Scientist: A tryptophan sits in a helix at this site on a bacterial lumazine-binding protein, and an antibody Fv is placed against it.

The target is: MTPQDTPSTGNIDGLVALAKIYFDAAYAMDADKFATIFDPAALVTRRGDGNSVVVTPVTAWLDVVRSLTSPQDAGGVRADQILSIAITRDMALLKLRLRIPPREVTDLLSCFYLNGRWQIVQKVFAAETLA

The starting antibody is: VH: EVQLVQSGAEVKKPGASVKVSCKASGYTFVGGVIYWVRQAPGQGLEWIGEIIPVMDLINFNEKFKSRATLTVDTSTSTAYLELSSLRSEDTAVYYCARRVFNDYWGQGTLVTVSS VL: DIQMTQSPSSLSASVGDRVTITCKASQNIKDKLAWFQQKPGKAPKGLIRSASILESGVPSRFSGSGSGTDFTLTISSLQPEDFATYYCQQRHDFPETFGQGTKVEIK

Computed backbone of the complex, before any changes:
Amino acid sequence: MTPQDTPSTGNIDGLVALAKIYFDAAYAMDADKFATIFDPAALVTRRGDGNSVVVTPVTAWLDVVRSLTSPQDAGGVRADQILSIAITRDMALLKLRLRIPPREVTDLLSCFYLNGRWQIVQKVFAAETLA
Amino acid sequence: EVQLVQSGAEVKKPGASVKVSCKASGYTFVGGVIYWVRQAPGQGLEWIGEIIPVMDLINFNEKFKSRATLTVDTSTSTAYLELSSLRSEDTAVYYCARRVFNDYWGQGTLVTVSS
Amino acid sequence: DIQMTQSPSSLSASVGDRVTITCKASQNIKDKLAWFQQKPGKAPKGLIRSASILESGVPSRFSGSGSGTDFTLTISSLQPEDFATYYCQQRHDFPETFGQGTKVEIK
């Protein structure tokens, strides 16, 4: 393994690599793969009923991921998209879209460059039923 | 410890609705698959459906889809099953259950539908 | 719907006996099978998930095996507290159907 002097700020190639891991983990519902790119303190947030907000620790979210049938097992077709990447120093925002039948999910991922790698610290998402 | 405590027994007339509550404790409420199963007297187990709060996802047995509603109230850590247009064949014990690694079950709620 | 057929419907056994219960799915469910124990007047209790994985706190005398369509629950040495009705459940497709149950009675 080649030692690397990681920069104090990450680069776009690292975020593209993170997105690829995210898409692969979602396709397989691979909680261990997700865990490699989420900070343990991360939160998963969605809109609840009315004007409420549902906030879940990533560890609890990963437990549910492990229990679900994956798009891969169901023979689903991938439609993974990186919609935008914005980097400011050691912070980044990723906007992703992917199919997890019967729904399409849009993710807003906030990332920090921590310990030489990009890590997701917040996931905000919405899902829509596919036509 | 994980606990699921259900509301008390109900007696209903045909055509009415019933709403069974399932209050959870001992785990992160939104972090689980909450499912509902019923058992008619002397009979086996019948899966009604599930709700997955963290995913905002509900899946139904098509048999019940037109009459059943599954909801959660995250502020009180409570799941609900509402079943409308009750018939005598809906007489059963209704269970809520939660799974992630282990399955944990509520104590059951007897719903009796009689004229 | 995937039908789950258990055999036998009932059996009588003595403490210490090895008990085998089978469950057959009407189509391939991979390893997406769970086993439950239910005593009269009580809620079911989870025993096995993913065909062969013991749930926490379940005694090691319980084991599960199989994949695809044919599955087995084994109790290696029956104990007095094991007299109950046992159900399999598939978790592959909705609705997540149960078998009809196997009643294990004391001889």

How do they meet?

Colleague: Every structure and outcome here is predicted by computation, and none is measured. Numbering runs sequentially along each chain. The tryptophan is target W61, and heavy V54 and M55, in CDR-H2, rest against it and target V64. Heavy D56 forms a salt bridge with target R46, while the loop's backbone hydrogen-bonds to target R46 and R103. In CDR-H3, heavy R99 bonds to the backbone of target S67, and light K30 pairs with target D73.

Scientist: What happens with heavy V54I, D56P and R99H?

Colleague: Predicted affinity falls sharply. No reliable pose emerges, so the new contacts are unknown. Proline has neither the charge that pairs with target R46 nor a backbone NH, which may matter, but the mutations aren't separated.

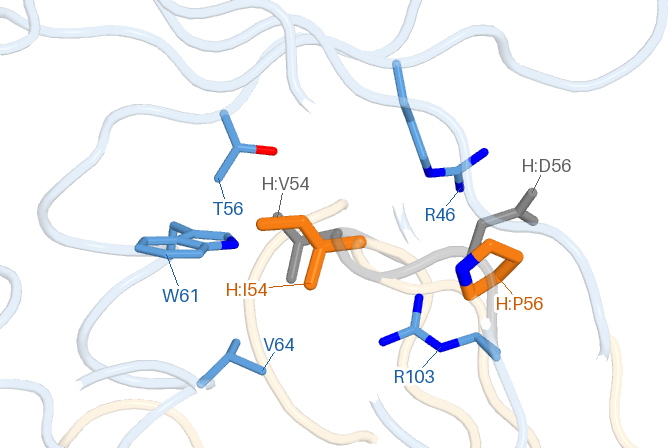
Heavy V54I and D56P near target R46, W61 and R103, with old side chains gray, new ones orange and target residues blue. Each close-up shows one of several predicted models, with close polar atoms joined by dashes; the text follows the consensus of the predictions, so the two can differ.

Scientist: And heavy P53L with V54F?

Colleague: That ranks lower than the start. Leucine keeps the backbone bond to target R46. Phenylalanine leaves target T56 and reaches L68 and F125, but the pose shifts and, despite gains elsewhere, heavy M55 loses target W61 and V64. The ring may be crowding out its neighbor.

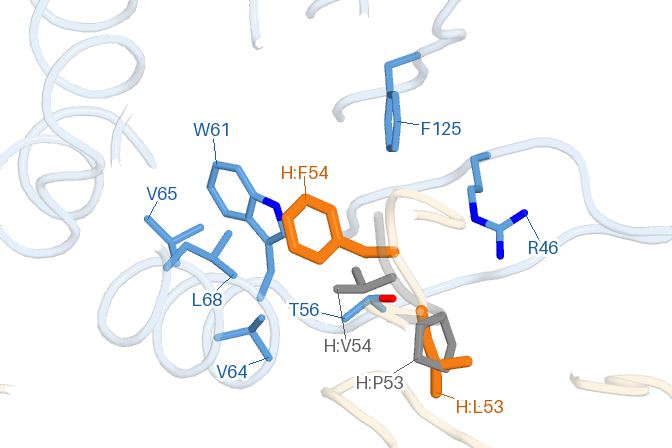
Heavy V54F and P53L with target R46, W61, L68 and F125.

Scientist: What about heavy T28N, G31L and V33A, in CDR-H1?

Colleague: It is predicted to bind worse. Contact with target A60 passes from heavy 28 to the new leucine. Other contacts appear, but heavy V30 loses target T56, heavy V54 loses W61, and heavy M55 loses its bond to R103. Bulk replacing glycine may unsettle both loops.

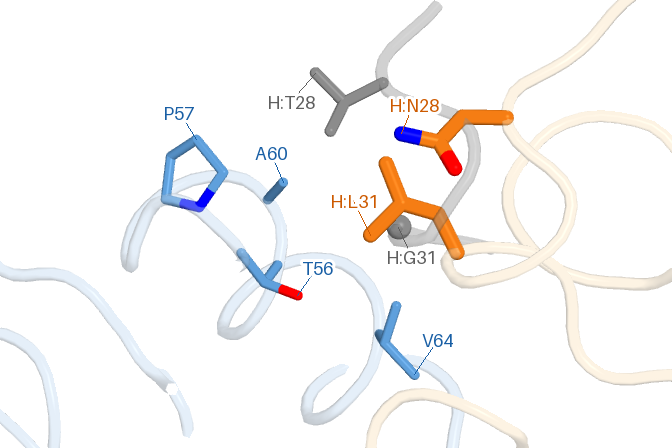
Heavy G31L and T28N beside target T56, P57 and A60.

Scientist: How do heavy I34M and F101N fare?

Colleague: They bring a large predicted gain, making this the best design so far, and both carry forward. Heavy 34 has no lasting target contact before or after. At heavy 101, in CDR-H3, an unengaged phenylalanine becomes an asparagine that grazes target D63. A small polar group may suit that acidic neighbor, but the contacts don't explain so large a change.

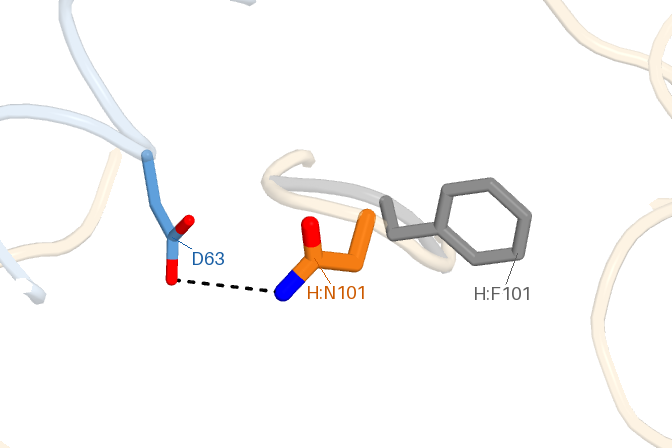
Heavy F101N next to target D63.

Scientist: From there, heavy T28V, P53G and L57M?

Colleague: The design ranks far lower. Heavy 28 loses target A60, while glycine retains the backbone bond to target R46 and methionine lies against R103 as leucine does. With so little contact change, a loop loosened by glycine is only a guess.

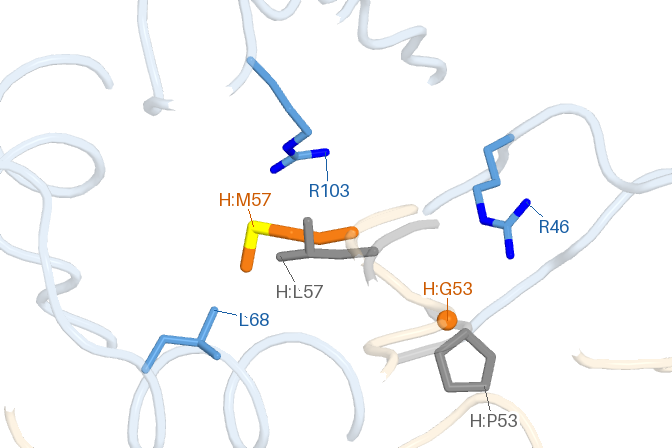
Heavy L57M and P53G with target R46, L68 and R103.

Scientist: Suppose the mutations are heavy I52L and R99F.

Colleague: Predicted affinity decreases greatly. Heavy 52 goes from brushing target V64 and L68 to resting on L68. Phenylalanine lies against target S67 but cannot donate arginine's hydrogen bond to its backbone, a plausible cost.

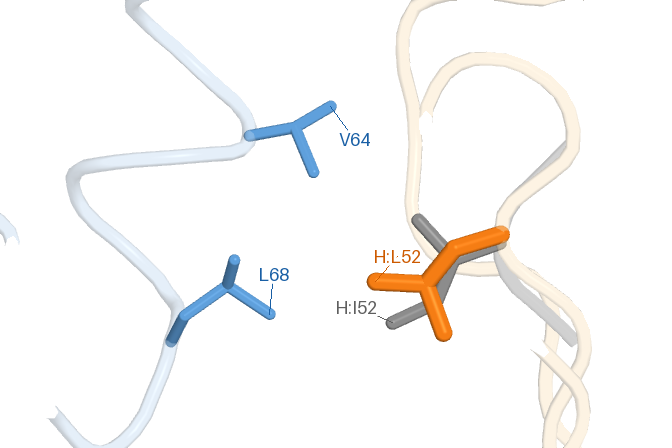
Heavy I52L beside target V64 and L68.

Scientist: What do heavy D56R and L57I do?

Colleague: They give a large predicted loss, with no dependable pose. Arginine puts a positive charge where aspartate meets target R46 and R103, so repulsion is a reasonable suspect. Whether isoleucine keeps leucine's contact with R103 is unknown.

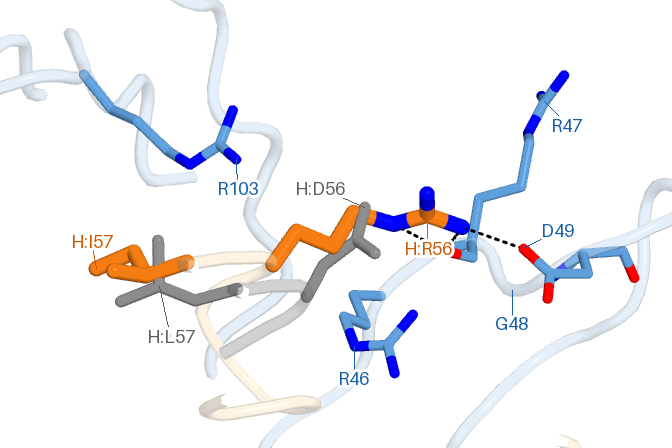
Heavy D56R and L57I near target R46, D49 and R103.

Scientist: And heavy P53D, R99K and N101Y?

Colleague: That is predicted to bind far worse. Aspartate adds a salt bridge to target R46, and tyrosine leans on and hydrogen-bonds to D63, which asparagine only grazes. Lysine, however, loses the bond to target S67. That loss or altered loop shape may outweigh the additions.

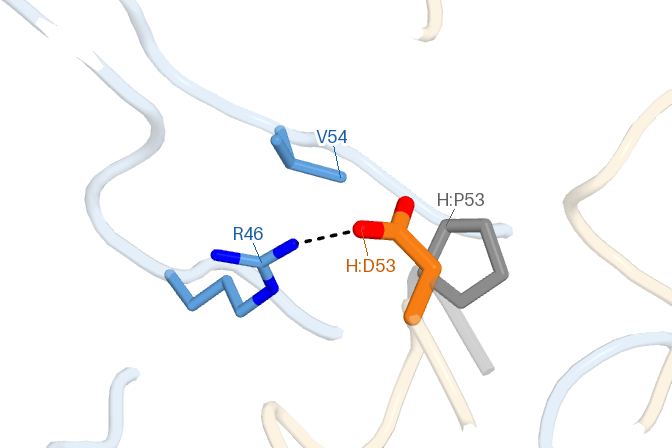
Heavy P53D with target R46 and target V54.

Scientist: What about heavy V54F with light H92V?

Colleague: Predicted affinity falls steeply, and the pose is too uncertain to read. Beforehand, heavy V54 touches target T56, W61 and V64, and light H92, in CDR-L3, makes a backbone bond to target T69. Both designs with phenylalanine at heavy 54 lose ground, suggesting it is too bulky, though neither isolates it.

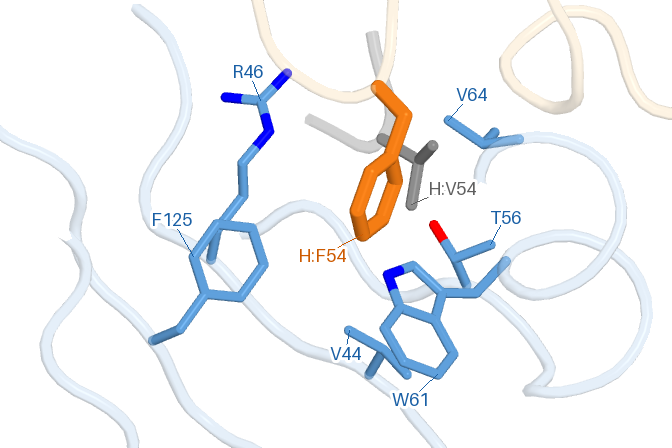
Heavy V54F among target T56, W61, V64 and F125.

Scientist: How about heavy G31S and P53Q?

Colleague: It ranks much lower. Serine gives up glycine's faint contacts with target T56, A60 and V64, and heavy V30 loses T56. Glutamine preserves the backbone bond to target R46. Perhaps CDR-H1 fits more closely with glycine.

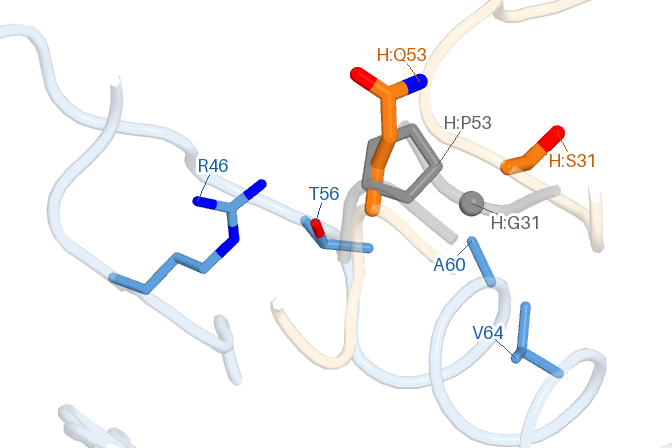
Heavy P53Q and G31S near target R46, T56 and A60.

Scientist: And heavy I52M with D56N?

Colleague: The predicted loss is large. Without a trustworthy pose, methionine's fit near target V64 and L68 can't be judged. Asparagine is about aspartate's size but neutral, hinting that the charge facing target R46 matters.

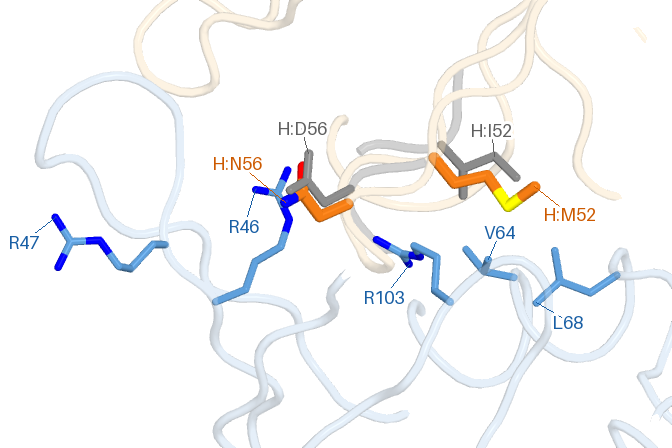
Heavy D56N and I52M with target R46, L68 and R103.

Scientist: What comes of heavy V30I, L57Q and N102D?

Colleague: Predicted affinity decreases sharply. Isoleucine keeps target V54 but loses T56. Glutamine adds a hydrogen bond to target R103, while heavy D56 loses its backbone bond there, possibly a poor exchange. Heavy 102 stays unengaged, and new contacts with target L68 and D73 evidently don't compensate.

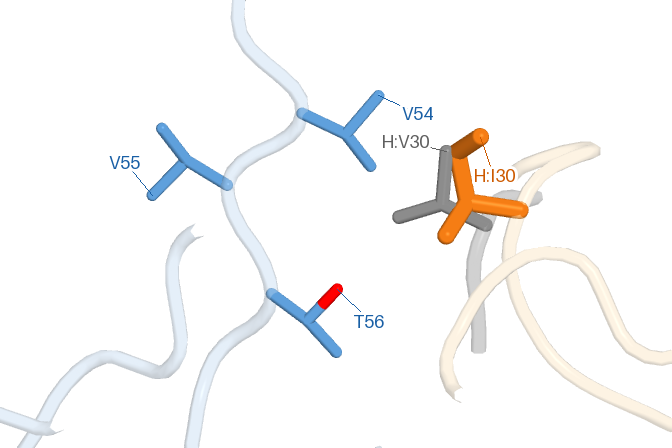
Heavy V30I beside target V54, V55 and T56.

Scientist: And heavy V30Y with L57Q?

Colleague: This ranks far lower. Tyrosine leaves target V54, keeps T56 and reaches P57 and A60, while glutamine merely skims R103 and its neighbors. Contacts grow elsewhere, so the cause is unclear, though both designs with L57Q suggest that leucine suits this spot better.

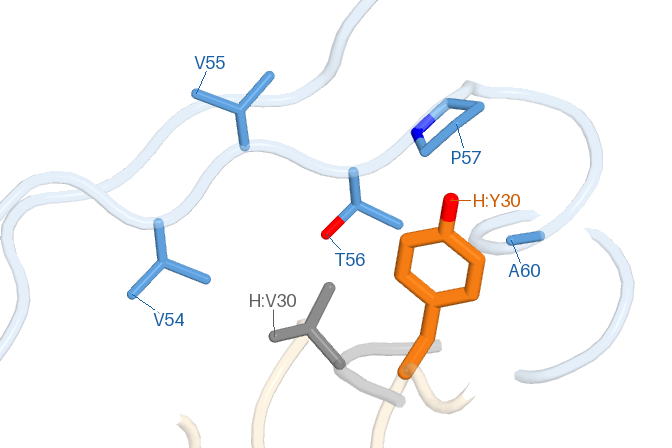
Heavy V30Y near target T56, P57 and A60.

Scientist: What about heavy P53I and V54P with light H92F?

Colleague: Predicted affinity rises, and all three carry forward in the best design so far. Isoleucine keeps the backbone bond to target R46, and proline holds T56 and V64 but not W61. Light F92 retains the backbone bond to target T69 and adds side-chain contact with T69 and D73. Heavy V33 also gains target V64, and heavy L57 gains P102. Moving the proline along may keep the loop stiff, or the ring's added surface may help; their shares can't be separated.

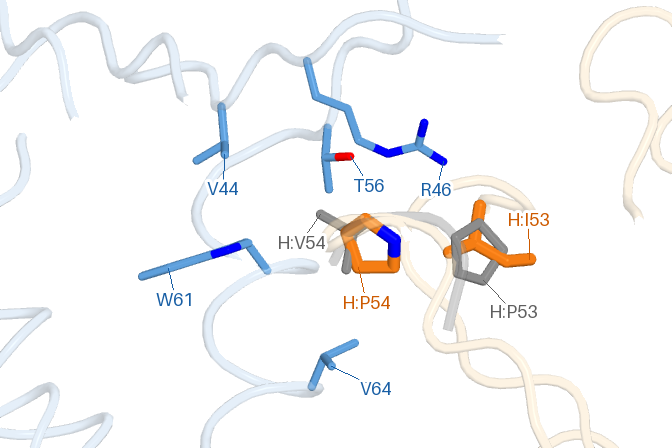
Heavy V54P and P53I with target R46, T56 and V64.

Scientist: From that design, heavy G31H and D56L with light K30Y?

Colleague: It is predicted to bind worse. Histidine settles against target T56, P57 and A60, and tyrosine touches D73 as lysine does. Leucine keeps the backbone bond to target R103 and contact with R46, but loses the salt bridge. Heavy P54 also loses target V64, and heavy R99 its bond to the S67 backbone. Those losses probably outweigh the added surface.

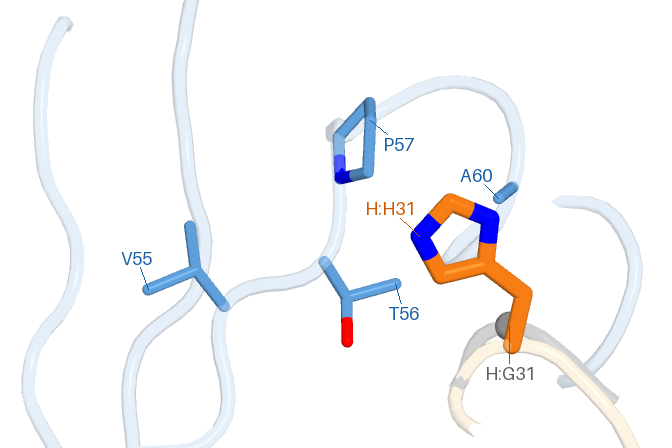
Heavy G31H beside target T56, P57 and A60.

Scientist: Which design is best overall?

Colleague: The one with heavy I34M, P53I, V54P and F101N plus light H92F. It ranks far higher than the start, with a confidently predicted interface.

Its sequence is: VH: EVQLVQSGAEVKKPGASVKVSCKASGYTFVGGVMYWVRQAPGQGLEWIGEIIIPMDLINFNEKFKSRATLTVDTSTSTAYLELSSLRSEDTAVYYCARRVNNDYWGQGTLVTVSS VL: DIQMTQSPSSLSASVGDRVTITCKASQNIKDKLAWFQQKPGKAPKGLIRSASILESGVPSRFSGSGSGTDFTLTISSLQPEDFATYYCQQRFDFPETFGQGTKVEIK

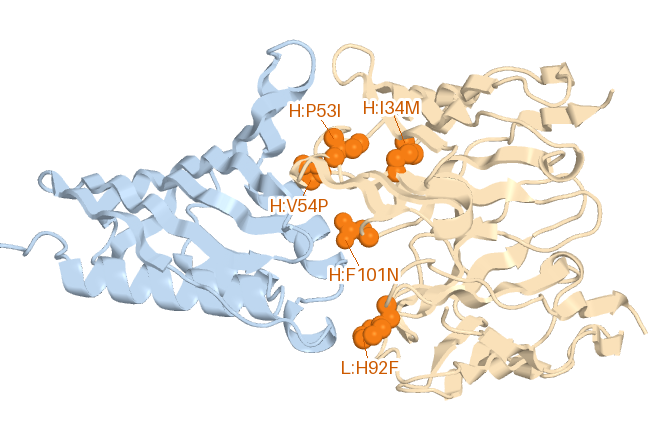
The whole final complex, with the target pale blue, the binder pale orange and side chains that differ from the start as orange spheres.

Scientist: So what does this target want from a binder?

Colleague: The predictions favor a nonpolar CDR-H2 with one well-placed acid. Heavy I52, P54 and M55 together cover target W61, V64 and L68, heavy L57 lies along P102 and R103, and heavy D56 pairs with R46. Heavy 53 bonds through its backbone, with isoleucine favored in the company of P54.

Around that core, they favor a compact valine at heavy 30 against target V54 and T56, glycine at heavy 31, arginine at heavy 99 bonding to S67, and asparagine at heavy 101, which bonds to D63 in the final complex. Light F92 supplies a ring over target T69 and D73.

They disfavor designs that remove the charge at heavy 56, put phenylalanine at heavy 54, enlarge heavy 30 or 31, or replace heavy L57 or R99. Because the mutations come in groups, each preference is an inference, but added contacts repeatedly fail to improve predicted binding when established hydrogen bonds or salt bridges are lost.